# Mutating a minibinder against a TlpA family disulfide reductase

An arginine stands out among the mostly uncharged residues of this site, on a helix beside an exposed strand. The target is a TlpA family protein disulfide reductase from Gammaproteobacteria, and its partner is an 85-residue minibinder. All structures and binding outcomes here are computed predictions, not measurements.

Target sequence: MSFCKKRAGTLFLSVLLLAAVACTPDEEPPPGYETLDGSRIDFSRLLGKVVLINYWAEWCTPCRQEIPALNALQEEFSGQVVVLGVNFDGVTGDELREQADKMGITFAQLTQDPRAVFDATPSGVLPETLVIDRRGKFQQVLLGPQSVRSLRHVVASLPEEMAVGE

Starting binder: QYDPNAPLTLERDPQGNPYLVFRDEEVFDQFMDRLEEEGVDAPIGLAYIMENGRVKEVHVLSYKPLTDEEREQVLRIFEEVKREQ

The two are predicted to dock like this:
């Protein structure tokens, strides 16, 4: 425990204790959410992009059906749309990597659920995709499988960041 | 004829693909219940548009091309629910 200031003998004690009394700093975790590959996602750095947070599980057949569409959307809108996966069962590490590979997922996987950041109530249904607009605002929940065509509809329906500046 | 405040409307995206919009969650539930009651298993996905923590509207889109039968069933049920409003 650091001794930062004291009463009696202040002049001498202050000088005597300056080097000996240091508050131990608390270590805070790095900002953002860890991904499967060890990188970190800080949602404040994603402003200006549409973010899709896709909840899935290995046992979810409809999730498998839509994953090619999510892969294709991120490729089509590279730099404008970011797709992030979250395993519904909370699987991490090598098991998550194996499951994601078997599902054919090509987008990044978060190892922690970011739902609380967006104050989004869980639907209890899979697949579930949270849609975050370019201003970082939670705008939509997608339930059930999507196609690349339906995902384009979703992206097109969101407020444009530069509509006012044009 | 077109009412942008109607509880349900048939819309088209810029590519001309149809989708359904429900602006009343009870009307949407009626539509989904009717699909289930009739055993309609069309390949549809749902987008819930949120506003202030509540569902503002629901968009219904297909994630695969509908068969003629699936399209007819979905649209018939949509029109029946619409007439009940």
């Amino acid at each position: 425990m650091s001794f930062c200031k004291k009463r009696a003998g202040t002049l001498f004690l202050s000088v005597l204790l300056l080097a000996a009394v240091a508050c131990t700093p608390d270590e805070e975790p790095p900002p953002g959410y860890e991904t499967l590959d060890g990188s970190r996602i800080d949602f404040s750095r994603l402003l200006g992009k549409v973010v899709l947070i896709n909840y899935w599980a290995e046992w979810c057949t409809p999730c498998r059906q839509e994953i090619p569409a999510l892969n294709a959307l991120q490729e089509e809108f590279s730099g404008q749309v970011v797709v992030l996966g979250v395993n519904f069962d909370g699987v991490t590490g090598d098991e998550l990597r194996e499951q994601a590979d078997k599902m054919g997922i090509t987008f990044a996987q978060l190892t922690q659920d970011p739902r609380a950041v967006f104050d989004a109530t869980p639907s209890g249904v899979l697949p579930e995709t949270l849609v975050i607009d370019r201003r970082g605002k939670f705008q939509q929940v997608l339930l059930g499988p999507q196609s690349v065509r339906s995902l384009r509809h979703v992206v097109a329906s969101l407020p444009e960041e530069m509509a006012v500046g044009e | 004829q077109y009412d942008p405040n109607a509880p349900l409307t048939l819309e088209r995206d810029p590519q001309g693909n149809p989708y359904l919009v429900f602006r009343d969650e009870e009307v949407f539930d009626q539509f989904m219940d009717r699909l289930e009651e009739e055993g309609v298993d069309a390949p549809i996905g749902l987008a819930y548009i949120m506003e202030n923590g509540r569902v503002k509207e629901v968009h219904v889109l297909s994630y695969k091309p509908l068969t003629d039968e699936e399209r007819e069933q979905v649209l018939r049920i949509f029109e029946e629910v619409k007439r009940e409003q």

The binder's third strand pairs with the target's strand through backbone hydrogen bonds, from binder Leu46, Tyr48 and Met50 to target Leu143, Val141 and Gln139, respectively. Binder Asn17 meets target Arg149, while binder Tyr19, His59 and Leu61 gather around target His153.

## Trial 1: N17Q and H59S

Q: Is the N17Q, H59S variant predicted to bind worse than the starting design?

A: Yes, worse. Binder Asn17 and His59 hydrogen-bond to target Arg149 and His153, respectively. Longer glutamine and shorter serine may miss those partners, but the variant cannot be placed reliably.

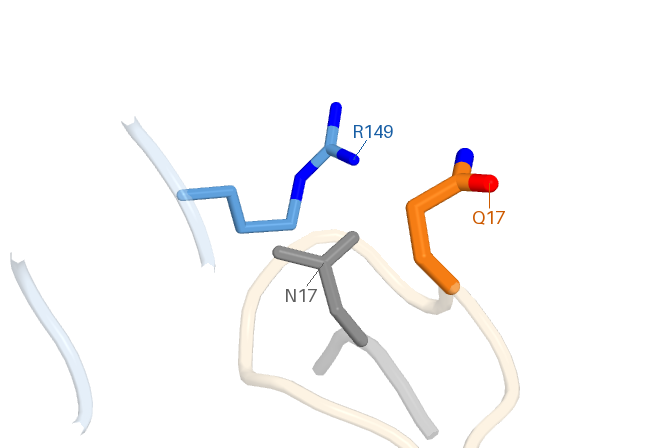
N17Q beside target Arg149, with the old side chain gray, the new one orange and the target blue. Here and below, any dashes link polar atoms that lie close in one sampled model; the text goes by what most predictions agree on, which may be fewer bonds.

## Trial 2: A47Y and H59T

Q: What would you expect from A47Y with H59T?

A: Expect weaker binding, likely. Binder Ala47 only grazes the target strand, and His59 bonds to target His153. Tyrosine may be too bulky or threonine too short, though no dependable pose emerges to tell.

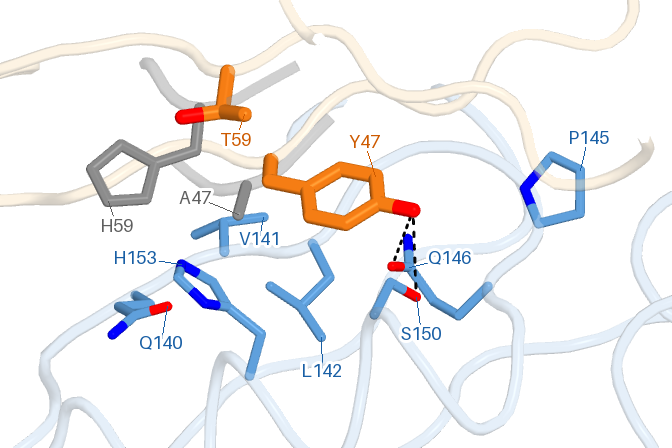
A47Y and H59T with target residues including Gln140, Leu142 and His153.

## Trial 3: N17E and M50F

Q: Do N17E and M50F hurt predicted binding?

A: No, they help, and both are kept. Binder Glu17 rests against target Arg149 without asparagine's hydrogen bond, while binder Asp13 gains a salt bridge to that arginine. Phe50 keeps methionine's contacts along target Phe138 to Val141. Either charge pairing or aromatic packing could explain the gain.

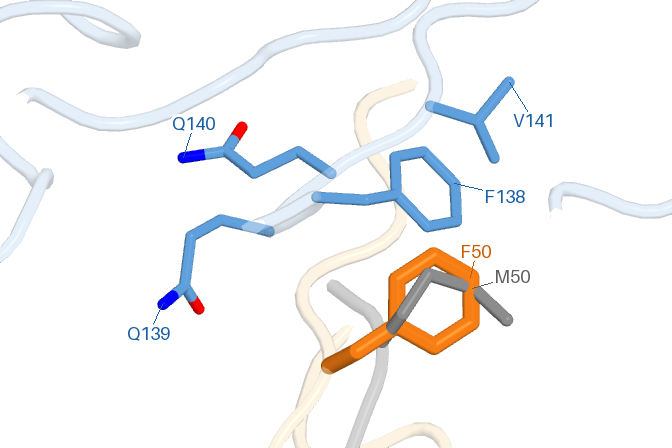
M50F with target Phe138, Gln139, Gln140 and Val141.

## Trial 4: Y19S and L46V

Q: Is Y19S with L46V predicted to be affinity-enhancing, affinity-reducing or neutral?

A: Strongly affinity-reducing. In the best design so far, Tyr19 lies against target His153 and Leu46 pairs with target Leu143. The variant has no trustworthy pose, so lost ring packing is only one possible cause.

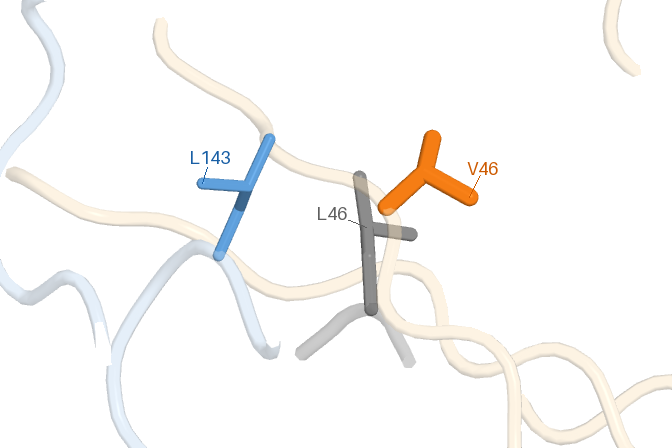
L46V beside target Leu143.

## Trial 5: G45S and Y48I

Q: Could you help me check whether G45S with Y48I is predicted to beat the best design so far?

A: Yes, by a wide margin, and both carry forward. Where binder Gly45 barely reaches the target, Ser45 hydrogen-bonds to the backbone of target Pro145. Ile48 preserves tyrosine's strand pairing and packing against target Val141 and Leu143, and binder Leu46 regains packing on Leu143. The added bond and a snugger hydrophobic fit may both contribute.

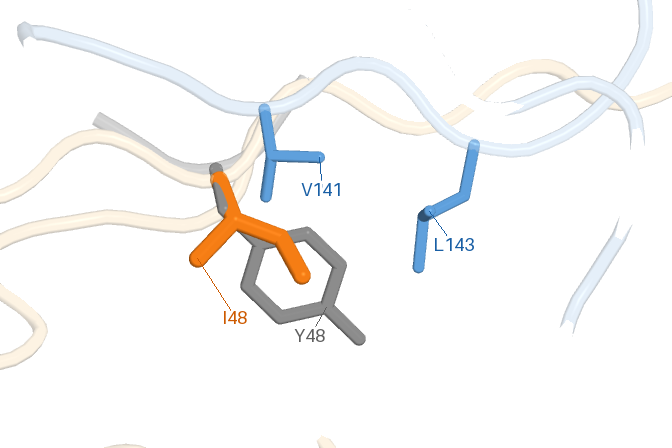
Y48I with target Val141 and Leu143.

## Trial 6: D33E and A47Q

Q: Is the D33E, A47Q variant predicted to bind worse than the best design so far?

A: Yes, far worse. Asp33, in the binder's first helix, has no lasting target contact, and Ala47 only brushes the target strand. The variant finds no reliable pose, and the contacts do not explain why.

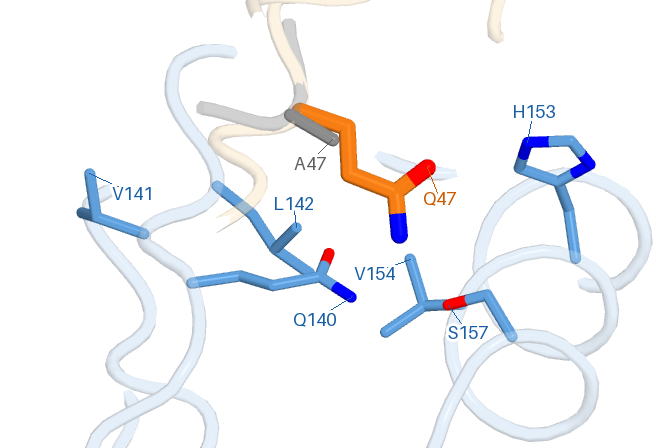
A47Q laid onto the earlier design's pose, with target residues including Leu142, His153 and Val154.

## Trial 7: L46E and A47V

Q: What would you expect if L46E and A47V were applied?

A: Expect much weaker binding. Binder Val47 gains packing against target Leu142 and Val154, but Glu46 loses leucine's packing on target Leu143, keeping only the backbone bond. A charge beside that hydrophobic residue probably costs more than valine adds.

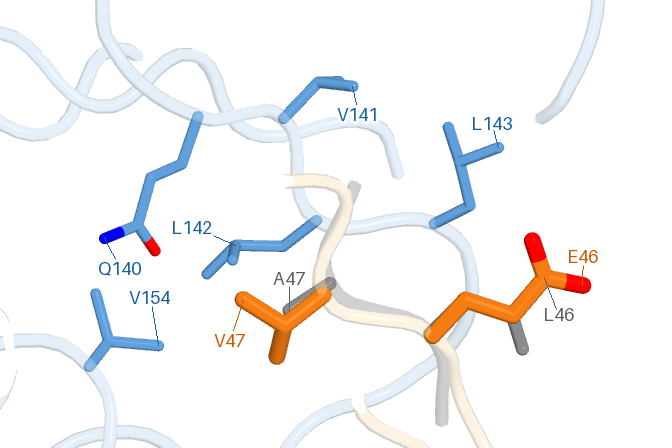
L46E and A47V with target residues including Leu142, Leu143 and Val154.

## Trial 8: Y19R and I44V

Q: Do Y19R and I44V hurt modelled binding?

A: Yes, badly. Binder Tyr19 leans on target His153, whereas Ile44 hardly touches target Pro145. Losing the ring is therefore the likelier cause, although the variant's placement is too uncertain to confirm it.

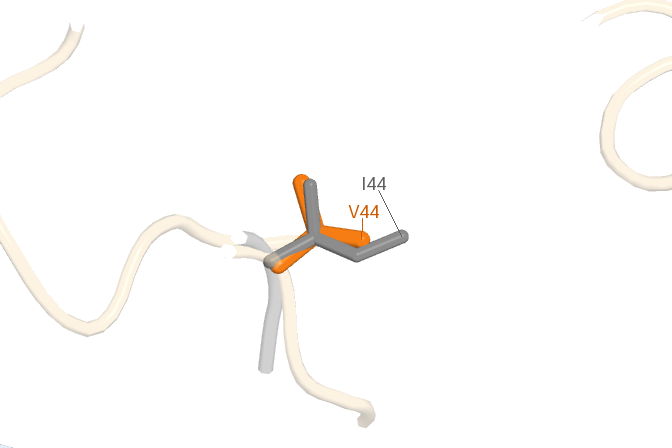
I44V laid onto the earlier design's pose, with no target residue close enough to draw.

## Trial 9: L46E and Y63K

Q: Does L46E with Y63K class as enhancing, reducing or neutral for predicted affinity?

A: Sharply reducing. Binder Leu46 covers target Leu143, and Tyr63, in a loop, covers target Pro145 and Gln146. No convincing complex forms in the model, perhaps because charged replacements suit these uncharged surfaces poorly.

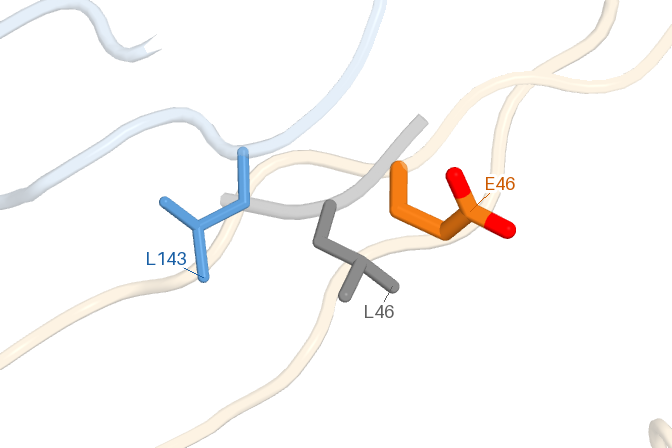
L46E beside target Leu143.

## Trial 10: L46D and K64R

Q: Is the L46D, K64R version a better predicted binder than the best design so far?

A: No, a far poorer one. Binder Lys64 only skims target Gln65, and arginine keeps its charge. Suspicion falls on short, charged Asp46 replacing the leucine against target Leu143, though the new pose is unresolved.

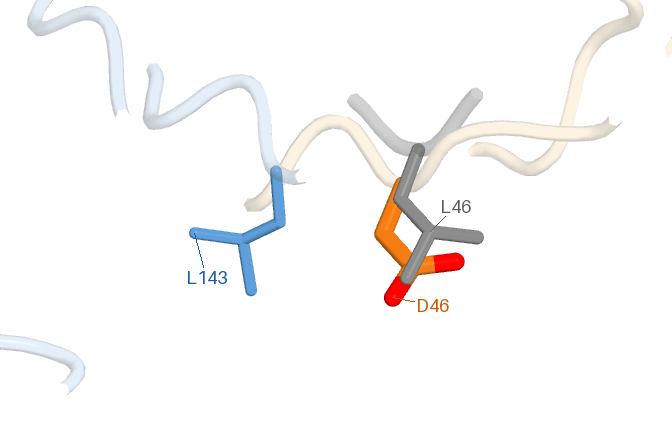
L46D beside target Leu143.

## Trial 11: A47Q and S62P

Q: Is the A47Q, S62P variant predicted to bind worse than the best design so far?

A: No, better, and both mutations stay. Unlike alanine, binder Gln47 packs against target Leu142 and Val154 and hydrogen-bonds to Gln146 and the Ser150 backbone. Binder Pro62, like the serine it replaces, scarcely meets the target. Glutamine's reach seems useful, but A47Q fares badly alongside D33E, so its companion matters; proline may stiffen the end of the fourth strand.

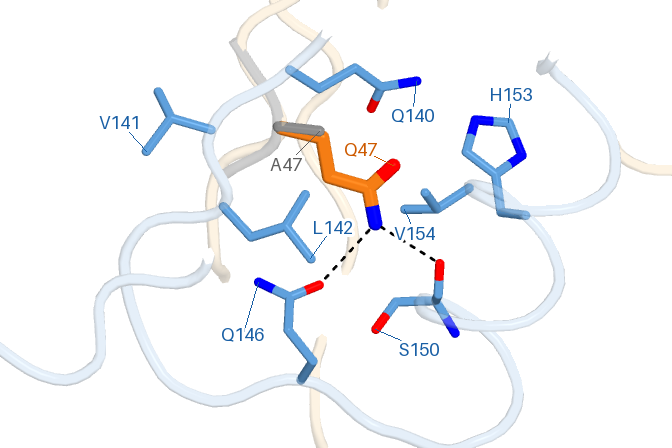
A47Q with target residues including Leu142, Gln146, Ser150 and Val154.

## Trial 12: E17L and I48A

Q: What should we expect from E17L with I48A?

A: Expect far weaker binding. Binder Ala48 keeps the strand pairing but loses isoleucine's packing on target Val141 and Leu143. Leu17 still touches target Arg149, but the backbone bonds to it from binder positions 17 and 18 disappear. Either loss could matter.

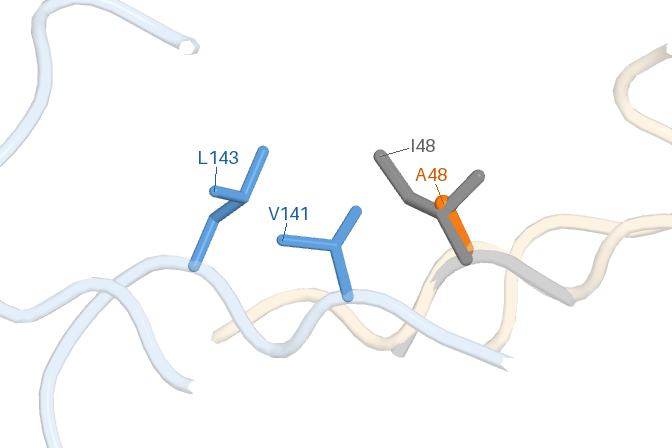
I48A with target Val141 and Leu143.

## Trial 13: D13Y and L46Q

Q: Do D13Y and L46Q harm predicted binding?

A: Yes, severely. Tyrosine cannot reproduce binder Asp13's salt bridge to target Arg149, and glutamine is a polar substitute for the leucine against target Leu143. Without a credible pose, both explanations remain inferences.

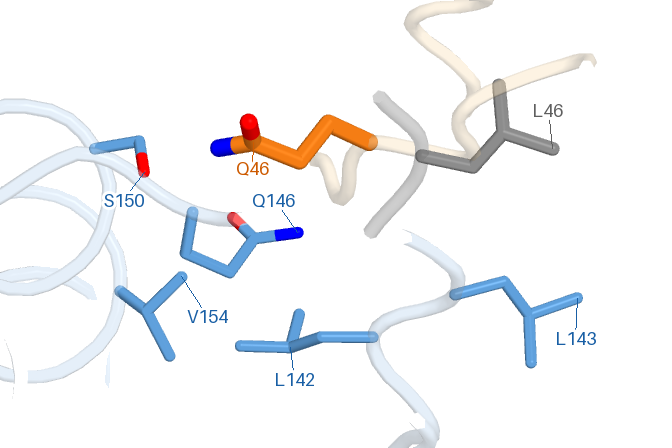
L46Q with target residues including Leu142, Leu143 and Gln146.

## Trial 14: E17Q and Q47N

Q: Is E17Q with Q47N computed to raise affinity, lower it or leave it unchanged?

A: To lower it greatly. Binder Asn47 still touches target Leu142 and now bonds to Gln140, but loses Gln146, Ser150 and Val154. Gln17 stays against target Arg149, yet the backbone bonds from binder positions 17 and 18 vanish. Binder His59 and Leu61 also lose their respective bond to target His153 and packing on Ser150. A shorter amide and a missing charge may together loosen the hold on the helix.

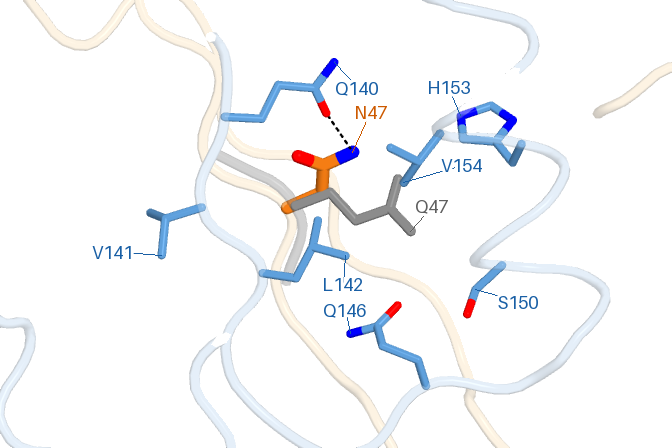
Q47N with target residues including Gln140, Leu142, Gln146 and Ser150.

## Trial 15: L46H and I48S

Q: Could you check whether L46H with I48S is predicted to improve on the best design so far?

A: It is a poorer predicted binder. Both binder positions keep their backbone bonds, and His46 still lies against target Leu143. Ser48 loses the packing on target Val141 and Leu143, which plausibly explains the decline.

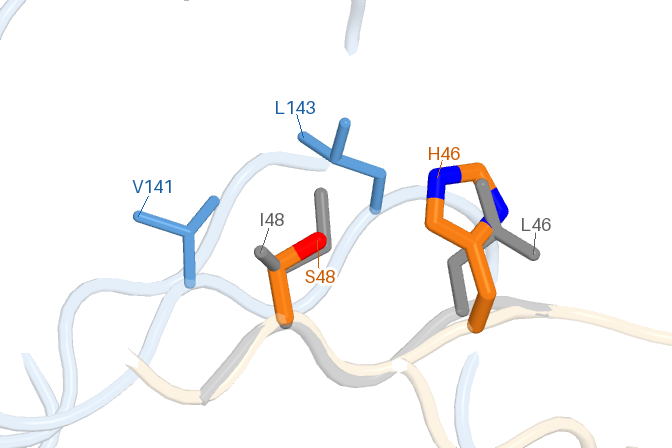
L46H and I48S with target Val141 and Leu143.

## Trial 16: L61Y and Y63L

Q: Is the L61Y, Y63L variant predicted to bind worse than the best design so far?

A: Yes, far worse. Binder Tyr61 keeps leucine's contacts and adds a hydrogen bond to target His153, while Leu63 keeps tyrosine's and adds target Ser147. Binder Leu46 gains a backbone bond to target Gln146. However, binder Glu17 loses its backbone bond to target Arg149, and binder Ser45 its packing on target Gly144. These mixed changes do not readily explain so large a drop.

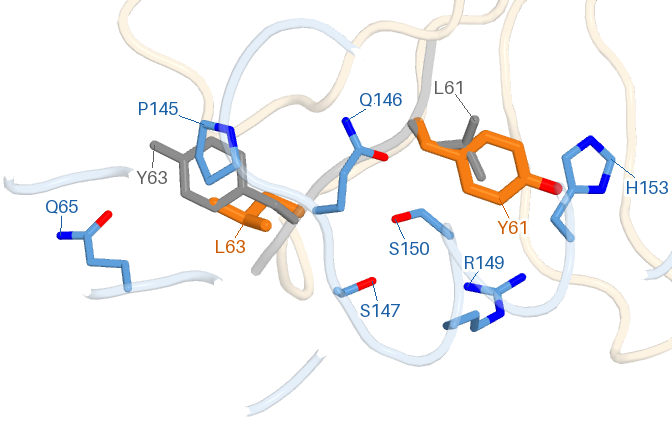
L61Y and Y63L with target residues including Pro145, Gln146, Ser150 and His153.

## What this target wants

The best design overall comes from trial 11 and carries N17E, G45S, A47Q, Y48I, M50F and S62P. It is predicted to bind far better than the start, with a confidently modelled interface.

Final binder: QYDPNAPLTLERDPQGEPYLVFRDEEVFDQFMDRLEEEGVDAPISLQIIFENGRVKEVHVLPYKPLTDEEREQVLRIFEEVKREQ

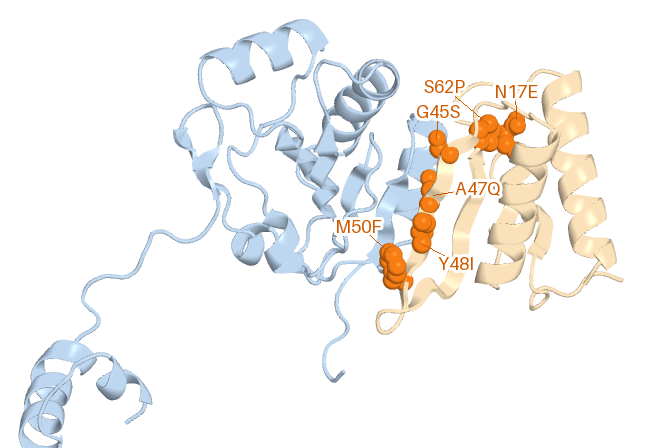
The final complex, with the target pale blue, the binder pale orange and side chains that differ from the start as orange spheres.

Mutations come in pairs here, so preferences at single positions are inferred. The predictions favor a binder strand paired with the target's and lined with hydrophobic side chains: Leu46, Ile48 and Phe50 over target Leu143, Val141 and Phe138. Alongside them, they favor a small hydrogen-bonding Ser45 and, in company with Pro62, a Gln47 long enough to reach the target helix.

At that helix, they favor acidic binder residues at 13 and 17 near target Arg149, and binder Tyr19, His59 and Leu61 around target His153. Binder Tyr63 supplies a ring against the adjoining target loop.

The predictions argue against charged or polar replacements at binder position 46, small side chains at 48 or 59, shortening Gln47 and removing the ring at 19. Keeping the backbone pairing appears insufficient once the side-chain packing is lost.